Student: Which surface of the target, a bacterial RidA family protein, does this 94-residue minibinder cover?

The target: MLDPKSVPLSPAIAAGDFLFLSGQIAFGPDGAMAGDDIASQTHQVFRNIQAVLATHGATLENVVNATVYLTDPEDFAAFNTVYADYFPGTPPARTTVIAGLLAGARVELTVIARQSSKDTASGPGM

The starting binder: SLKPGEKINREEARKKFIELLKRVEEMQKNGATDEEVQEVAREFYDTIEAAGNPGFYMARMVLEEFLSNGIKAEVEIVLEIFKDDLEDFIKSLQ

Here is the predicted structure of the unmutated complex.
Amino acid sequence: MLDPKSVPLSPAIAAGDFLFLSGQIAFGPDGAMAGDDIASQTHQVFRNIQAVLATHGATLENVVNATVYLTDPEDFAAFNTVYADYFPGTPPARTTVIAGLLAGARVELTVIARQSSKDTASGPGM
Amino acid sequence: SLKPGEKINREEARKKFIELLKRVEEMQKNGATDEEVQEVAREFYDTIEAAGNPGFYMARMVLEEFLSNGIKAEVEIVLEIFKDDLEDFIKSLQ
């Protein structure tokens, strides 16, 4: 596994109100692929996305666009079952395609989030 | 608490991660300030650095971002991220 600092990418880049995340595959925090099945990998992908979003003060509720890469069309239904748990309200716009992926990944997911200081306008007492 | 430049082995790292996990769980129950969560982030980062395990690179990268940006997300979300990583590390070091 290559050291992420040696790969020419940023985990996220802010541009205007938008935060663009690099695609995430199911590497856990110890650098190992989380399981061999689509459900385990999808959970880990979301954990990775949430961690990157949080370093910029964002959550999955800020996500407006998702691009999904699956290696196996037979994974589509199980992927969607897990995916839906992470977007219980209105889900973001989405594209899903079949592609070859690196490092034994079954899924790769990238998101675009929108941040605004007005996102906190619903705070208590105001 | 780790001294600057200190190196620790696998068993020592696992023990420190267990101590951190218990602290995170207490903070989840009792609440925590941004400053307290930042202290955990620092200790977590220092433990990863002392362990010297290149396989921890994902958590190291995320912790560097938290330390650089401060705690901007809700404390509950950040603590859940820390808890999940700590559980994975403890399991991986069994």

Tutor: It covers one face of a target helix, from Arg47 through Ala51, Ala54 and Thr55 to His56, along with a loop carrying Pro29, Asp30 and Gly31, and the N-terminal residues Pro4, Lys5 and Pro11. The binder meets these with its third and fourth helices and adjoining loops. Nothing here is measured in a lab; the structures and the effect of every substitution are computed predictions.

Student: What happens on changing the binder's glutamate 65 to glutamine?

Tutor: That mutant is predicted to bind far worse. Glu65, in the third helix, rests against target Thr55, and with glutamine the model cannot place the binder reliably. The two side chains have similar shapes, so the missing charge may matter.

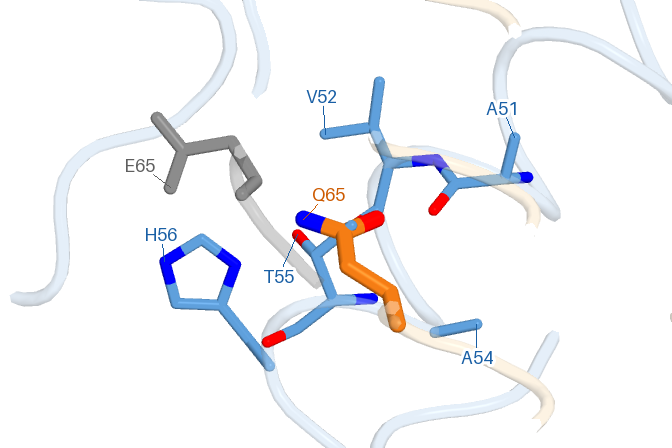
Glutamate 65 to glutamine, overlaid on the earlier pose near target Thr55, with the old side chain gray, the new one orange and target residues blue. In every panel, a dashed line is a polar contact in that particular model; a bond that most other predictions lack is treated as absent in the text.

Student: And tyrosine 57 to histidine?

Tutor: It ranks much lower. Tyr57, early in the third helix, lies against target Pro4, while the mutant has no dependable pose. Aromatic rings stack well on proline, and the smaller, more polar histidine may be a poor replacement.

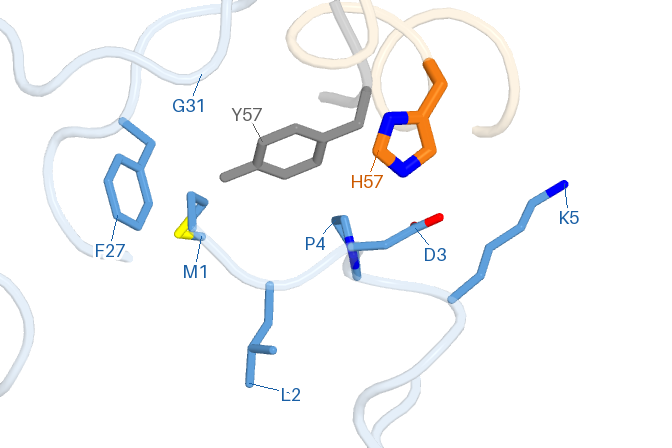
Tyrosine 57 to histidine, overlaid on the earlier pose near target Pro4 and Lys5.

Student: What about alanine 73 to serine?

Tutor: Predicted affinity increases, making this the best design so far. Ala73, in the loop between the third and fourth helices, touches target Ala54. Serine keeps that contact and adds a hydrogen bond to the Ala54 backbone, probably gaining a polar anchor for little extra bulk.

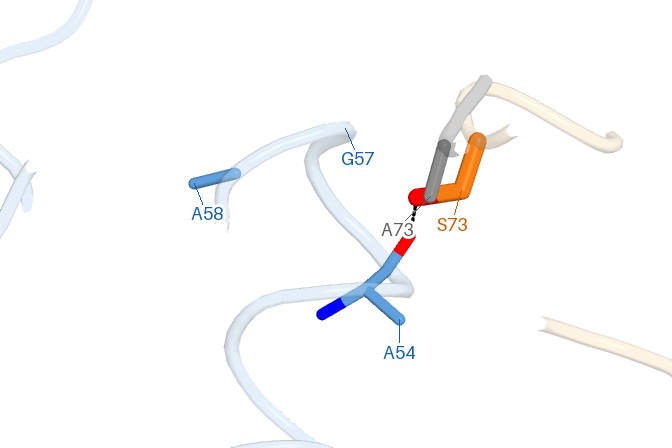
Alanine 73 to serine, with target Ala54, Gly57 and Ala58.

Student: Keeping Ser73, what of phenylalanine 66 to threonine with isoleucine 77 to valine?

Tutor: The pair is far inferior by the score. Phe66, in the third helix, covers target Ala54 and Thr55, while Ile77, in the fourth, only grazes Ala54. The mutant's placement is uncertain. Both substitutions remove nonpolar surface, but their effects cannot be separated.

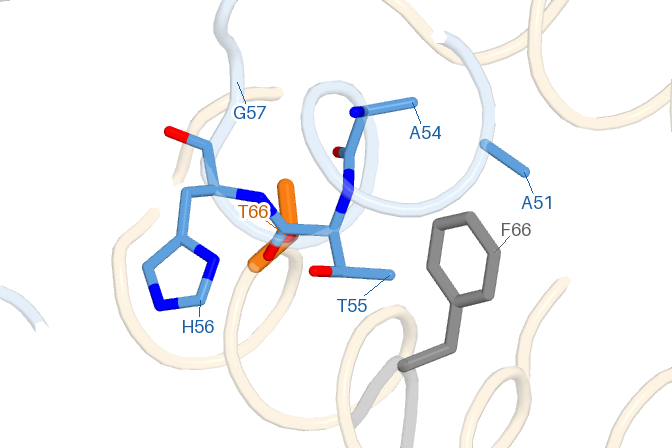
Phenylalanine 66 to threonine, overlaid on the earlier pose near target Ala54 and Thr55.

Student: How about isoleucine 77 to glutamate plus isoleucine 81 to glycine?

Tutor: By the model, this mutant is much less likely to bind. Ile81, in the fourth helix, sits against target Ala51, and no trustworthy pose emerges after the change. Glycine removes that side chain and can loosen a helix, while glutamate brings charge near target Ala54. Either could be responsible.

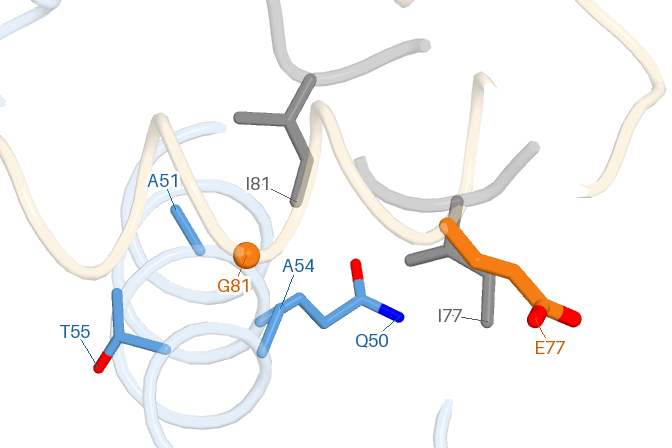
Isoleucine 81 to glycine and isoleucine 77 to glutamate, overlaid on the earlier pose near target Ala51 and Ala54.

Student: And phenylalanine 66 to valine with aspartate 84 to glutamate?

Tutor: Predicted affinity decreases sharply. Val66 makes no steady contact where phenylalanine covers target Ala54 and Thr55. In the fourth helix, Glu84 keeps a backbone hydrogen bond to target Arg47 and adds a salt bridge. Binder Met58 and Met61 gain contact with target Val52, but binder Asn69 and Lys72 lose their hold on target Thr55 and His56. Both mutants that shrink Phe66 fare badly, suggesting the ring matters, though neither isolates it.

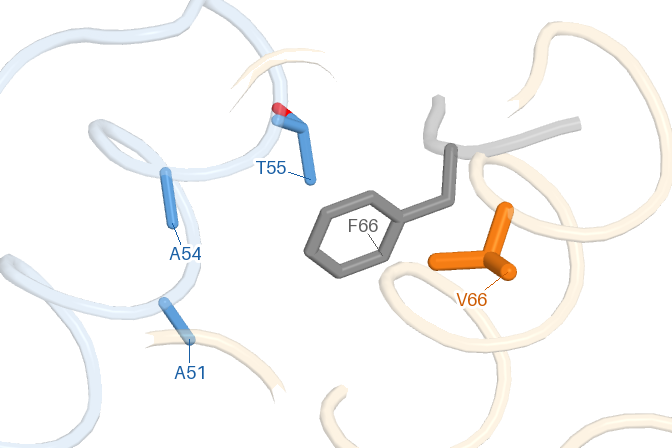
Phenylalanine 66 to valine, with target Ala51, Ala54 and Thr55.

Student: What does phenylalanine 56 to methionine do?

Tutor: It is predicted to bind much worse. Phe56, in the loop before the third helix, leans on target Asp30, and methionine leaves the binding arrangement unresolved. A rigid ring may support this loop better than a flexible chain.

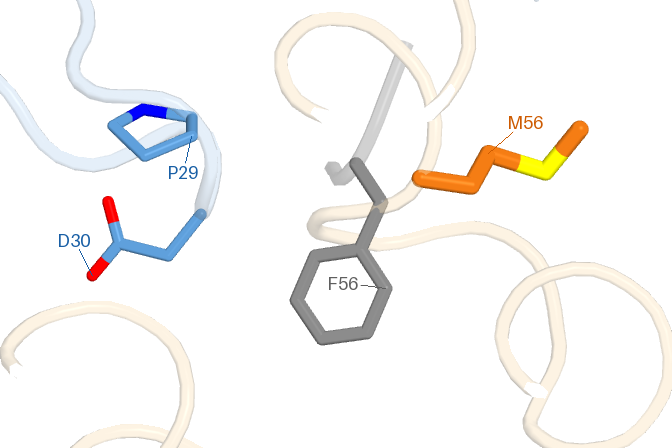
Phenylalanine 56 to methionine, overlaid on the earlier pose near target Pro29 and Asp30.

Student: Suppose we combine lysine 72 to tryptophan and serine 92 to lysine?

Tutor: The combination ranks far lower. Loop residue Lys72 touches target His56, and Ser92, late in the fourth helix, touches target Asp30. Lysine might seem a good partner for aspartate, but the model finds no convincing pose. Either larger side chain could crowd its site.

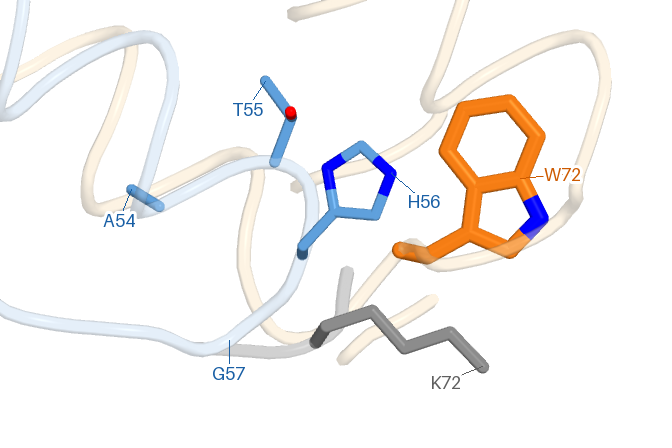
Lysine 72 to tryptophan, overlaid on the earlier pose near target Thr55 and His56.

Student: What about glutamate 65 to arginine?

Tutor: Predicted affinity decreases steeply. Arginine reverses the charge and lengthens the side chain that meets target Thr55. The resulting pose is too uncertain to read new contacts from.

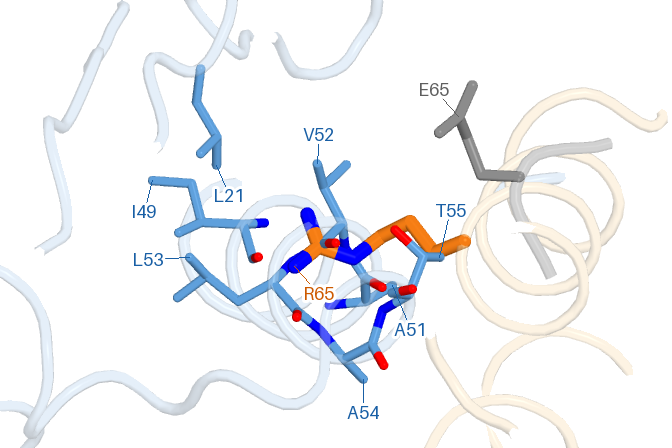
Glutamate 65 to arginine, overlaid on the earlier pose near target Val52 and Thr55.

Student: And glutamate 65 to serine?

Tutor: This mutant is much inferior by the score, and it too lacks a reliable pose. Serine is uncharged and may be too short to reach target Thr55, although length alone cannot explain the glutamine result.

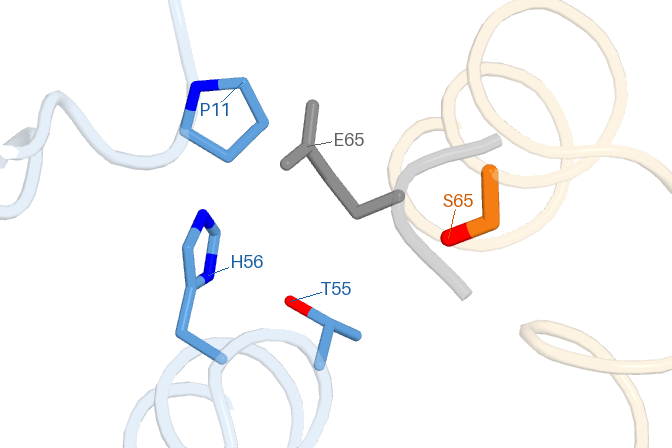
Glutamate 65 to serine, with target Pro11, Thr55 and His56.

Student: How does arginine 60 to glutamine fare?

Tutor: The model makes it far less likely to bind. Arg60, in the third helix, lies against target Lys5. Removing a positive charge beside another ought to relieve repulsion, yet the binder no longer settles into a clear position. Arginine's long chain may supply useful packing, but the contacts do not settle the cause.

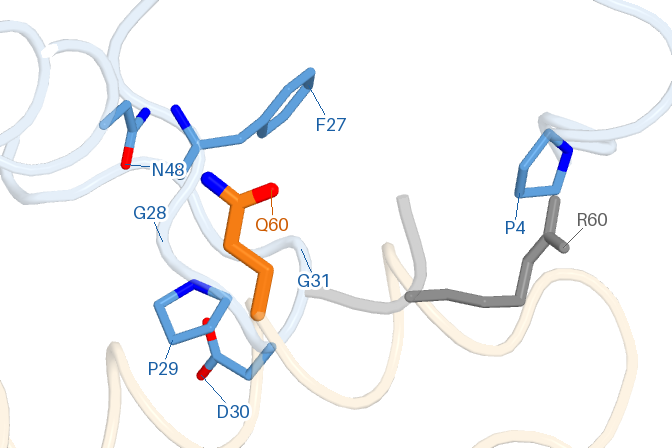
Arginine 60 to glutamine, overlaid on the earlier pose near target Pro4, Phe27 and Pro29.

Student: What of methionine 58 to glutamine with aspartate 84 to isoleucine?

Tutor: Together they rank much lower. Met58, in the third helix, only brushes target Gln24, Gly28 and Asn48, while Asp84 has its backbone hydrogen bond to target Arg47. One position becomes more polar and the other nonpolar, and without a credible pose neither can be singled out.

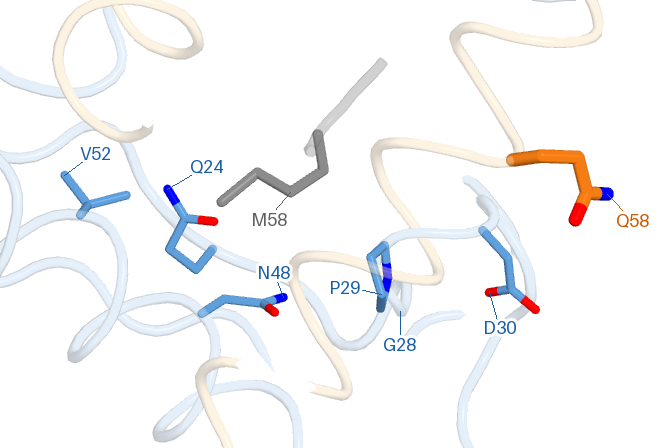
Methionine 58 to glutamine, overlaid on the earlier pose near target Gln24, Gly28 and Asn48.

Student: And aspartate 85 to phenylalanine?

Tutor: Predicted affinity is essentially unchanged, so the Ser73 mutant remains the best design so far. Asp85, in the fourth helix, touches target Pro29 and forms a salt bridge with target Arg47. Phenylalanine keeps the Pro29 contact and trades the bridge for packing against target Ala51, apparently an even exchange.

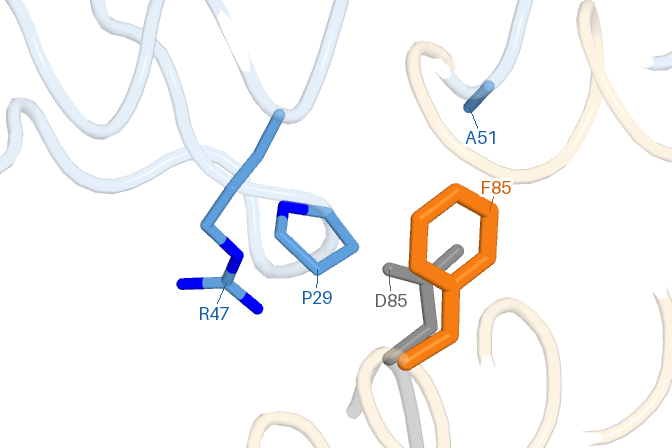
Aspartate 85 to phenylalanine, with target Pro29, Arg47 and Ala51.

Student: What happens with lysine 72 to asparagine?

Tutor: It is predicted to bind worse. Lysine rests on target His56, whereas the shorter asparagine only skims target Thr55, His56, Gly57 and Ser122. Several glancing contacts seem not to replace a firm one.

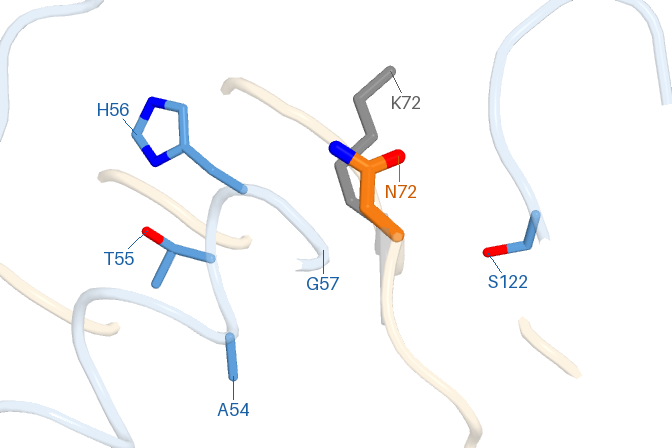
Lysine 72 to asparagine, with target Thr55, His56, Gly57 and Ser122.

Student: How about glutamate 65 to tyrosine?

Tutor: That ranks far lower, with no well-defined pose to show whether the ring takes over the contact with target Thr55. Glutamine, arginine, serine and tyrosine differ widely in size, but all lack a negative charge. That suggests the charge matters, though the contacts show no salt bridge to explain it.

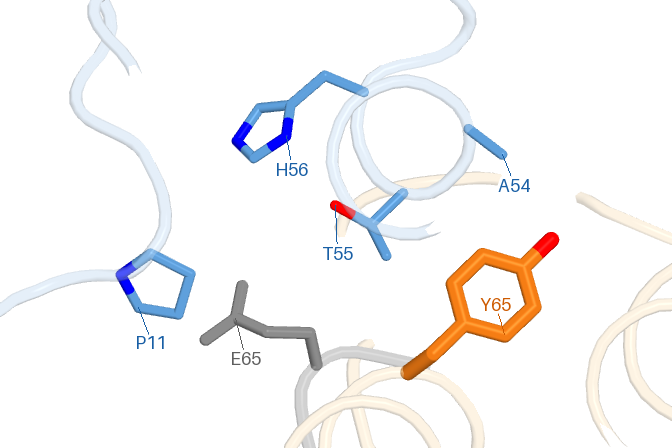
Glutamate 65 to tyrosine, with target Pro11, Thr55 and His56.

Student: And asparagine 69 to histidine?

Tutor: Predicted affinity decreases. Asn69, late in the third helix, hydrogen-bonds to the backbone of target Thr55, while histidine makes only faint contact with Thr55 and His56. Binder Glu64 gains a salt bridge to target Lys5, and binder Ser92 loses contact with target Asp30. The ring probably cannot reproduce the amide's hydrogen-bond geometry.

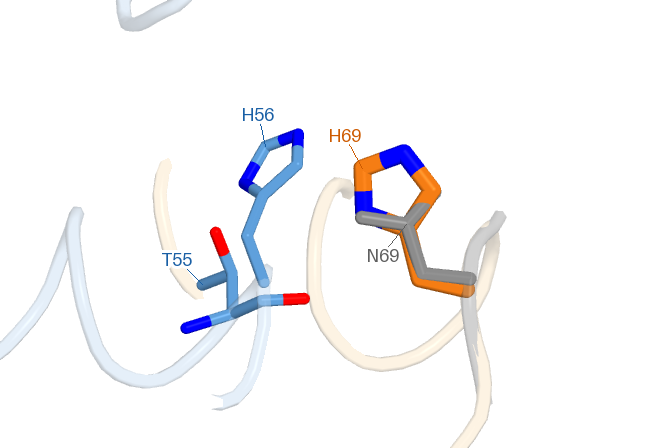
Asparagine 69 to histidine, with target Thr55 and His56.

Student: What about methionine 58 to phenylalanine together with aspartate 85 to phenylalanine?

Tutor: This pair is superior by the score and becomes the best design so far. Where methionine has only light contacts, Phe58 presses against target Asn48 and Val52. Phe85 again meets target Pro29 and Ala51, and both Asp85's and binder Asp88's salt bridges to target Arg47 disappear. Since Phe85 alone makes little difference, the gain probably comes from Phe58 filling space, alone or in concert with it.

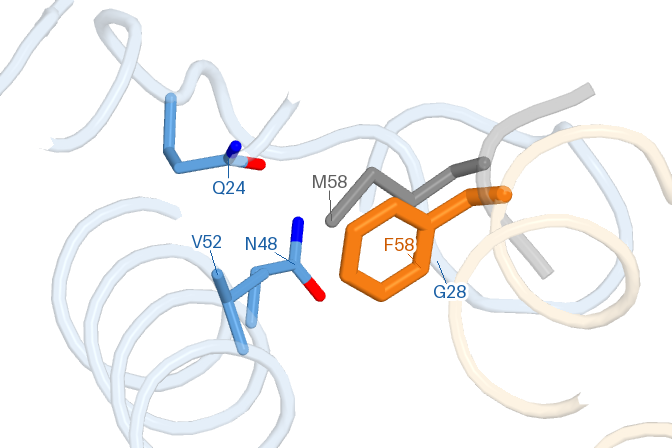
Methionine 58 to phenylalanine, with target Gln24, Gly28, Asn48 and Val52.

Student: With those carried forward, what does phenylalanine 89 to leucine do?

Tutor: It is predicted to bind better, and leucine stays. This position in the fourth helix touches target Pro29 and Asp30 both before and after, so the contacts do not explain the gain. Leucine may fit more easily near the new Phe85.

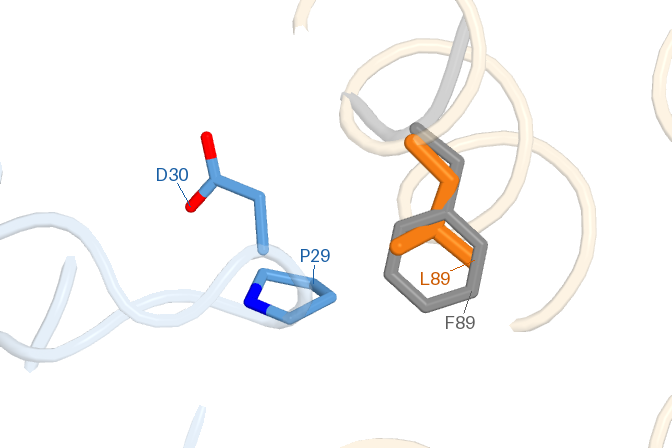
Phenylalanine 89 to leucine, with target Pro29 and Asp30.

Student: Which design comes out best overall?

Tutor: The one combining Phe58, Ser73, Phe85 and Leu89. It ranks far higher than the start, and its interface is predicted with confidence.

Its sequence: SLKPGEKINREEARKKFIELLKRVEEMQKNGATDEEVQEVAREFYDTIEAAGNPGFYFARMVLEEFLSNGIKSEVEIVLEIFKDFLEDLIKSLQ

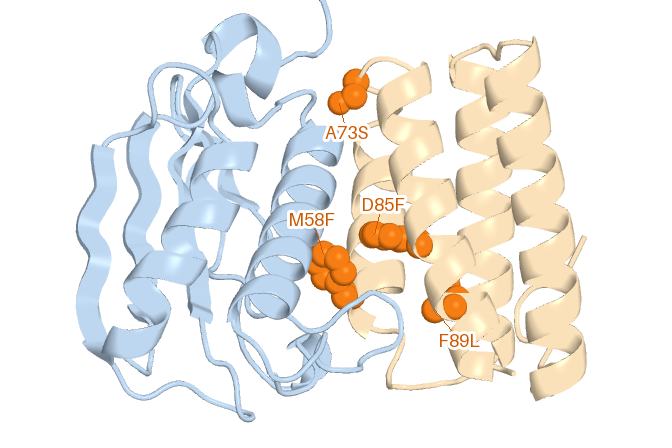
The whole final complex, with the target pale blue, the binder pale orange and side chains that differ from the start as orange spheres.

Student: So what does this target want from a binder?

Tutor: The predictions favor nonpolar cover over the target helix, from binder Phe58, Val62, Phe66, Ile81 and Phe85, and compact polar side chains, Asn69 and Ser73, that hydrogen-bond to the backbone near that helix's end. Around target Pro29 and Asp30, they favor an aromatic ring at binder position 56 and leucine at 89, with Gly55 bonding backbone to backbone with target Gly31. They also favor keeping binder Tyr57 on target Pro4, Arg60 beside target Lys5, the acidic Glu65 against target Thr55, and the long Lys72 on target His56.

Salt bridges to target Arg47 appear dispensable when packing replaces them. The predictions argue against replacing Glu65, trading the rings at 56 and 57 for methionine or histidine, or removing Arg60 just because it neighbors a like charge. Shrinking Phe66 or Ile81 also looks risky, although that evidence comes only from paired substitutions.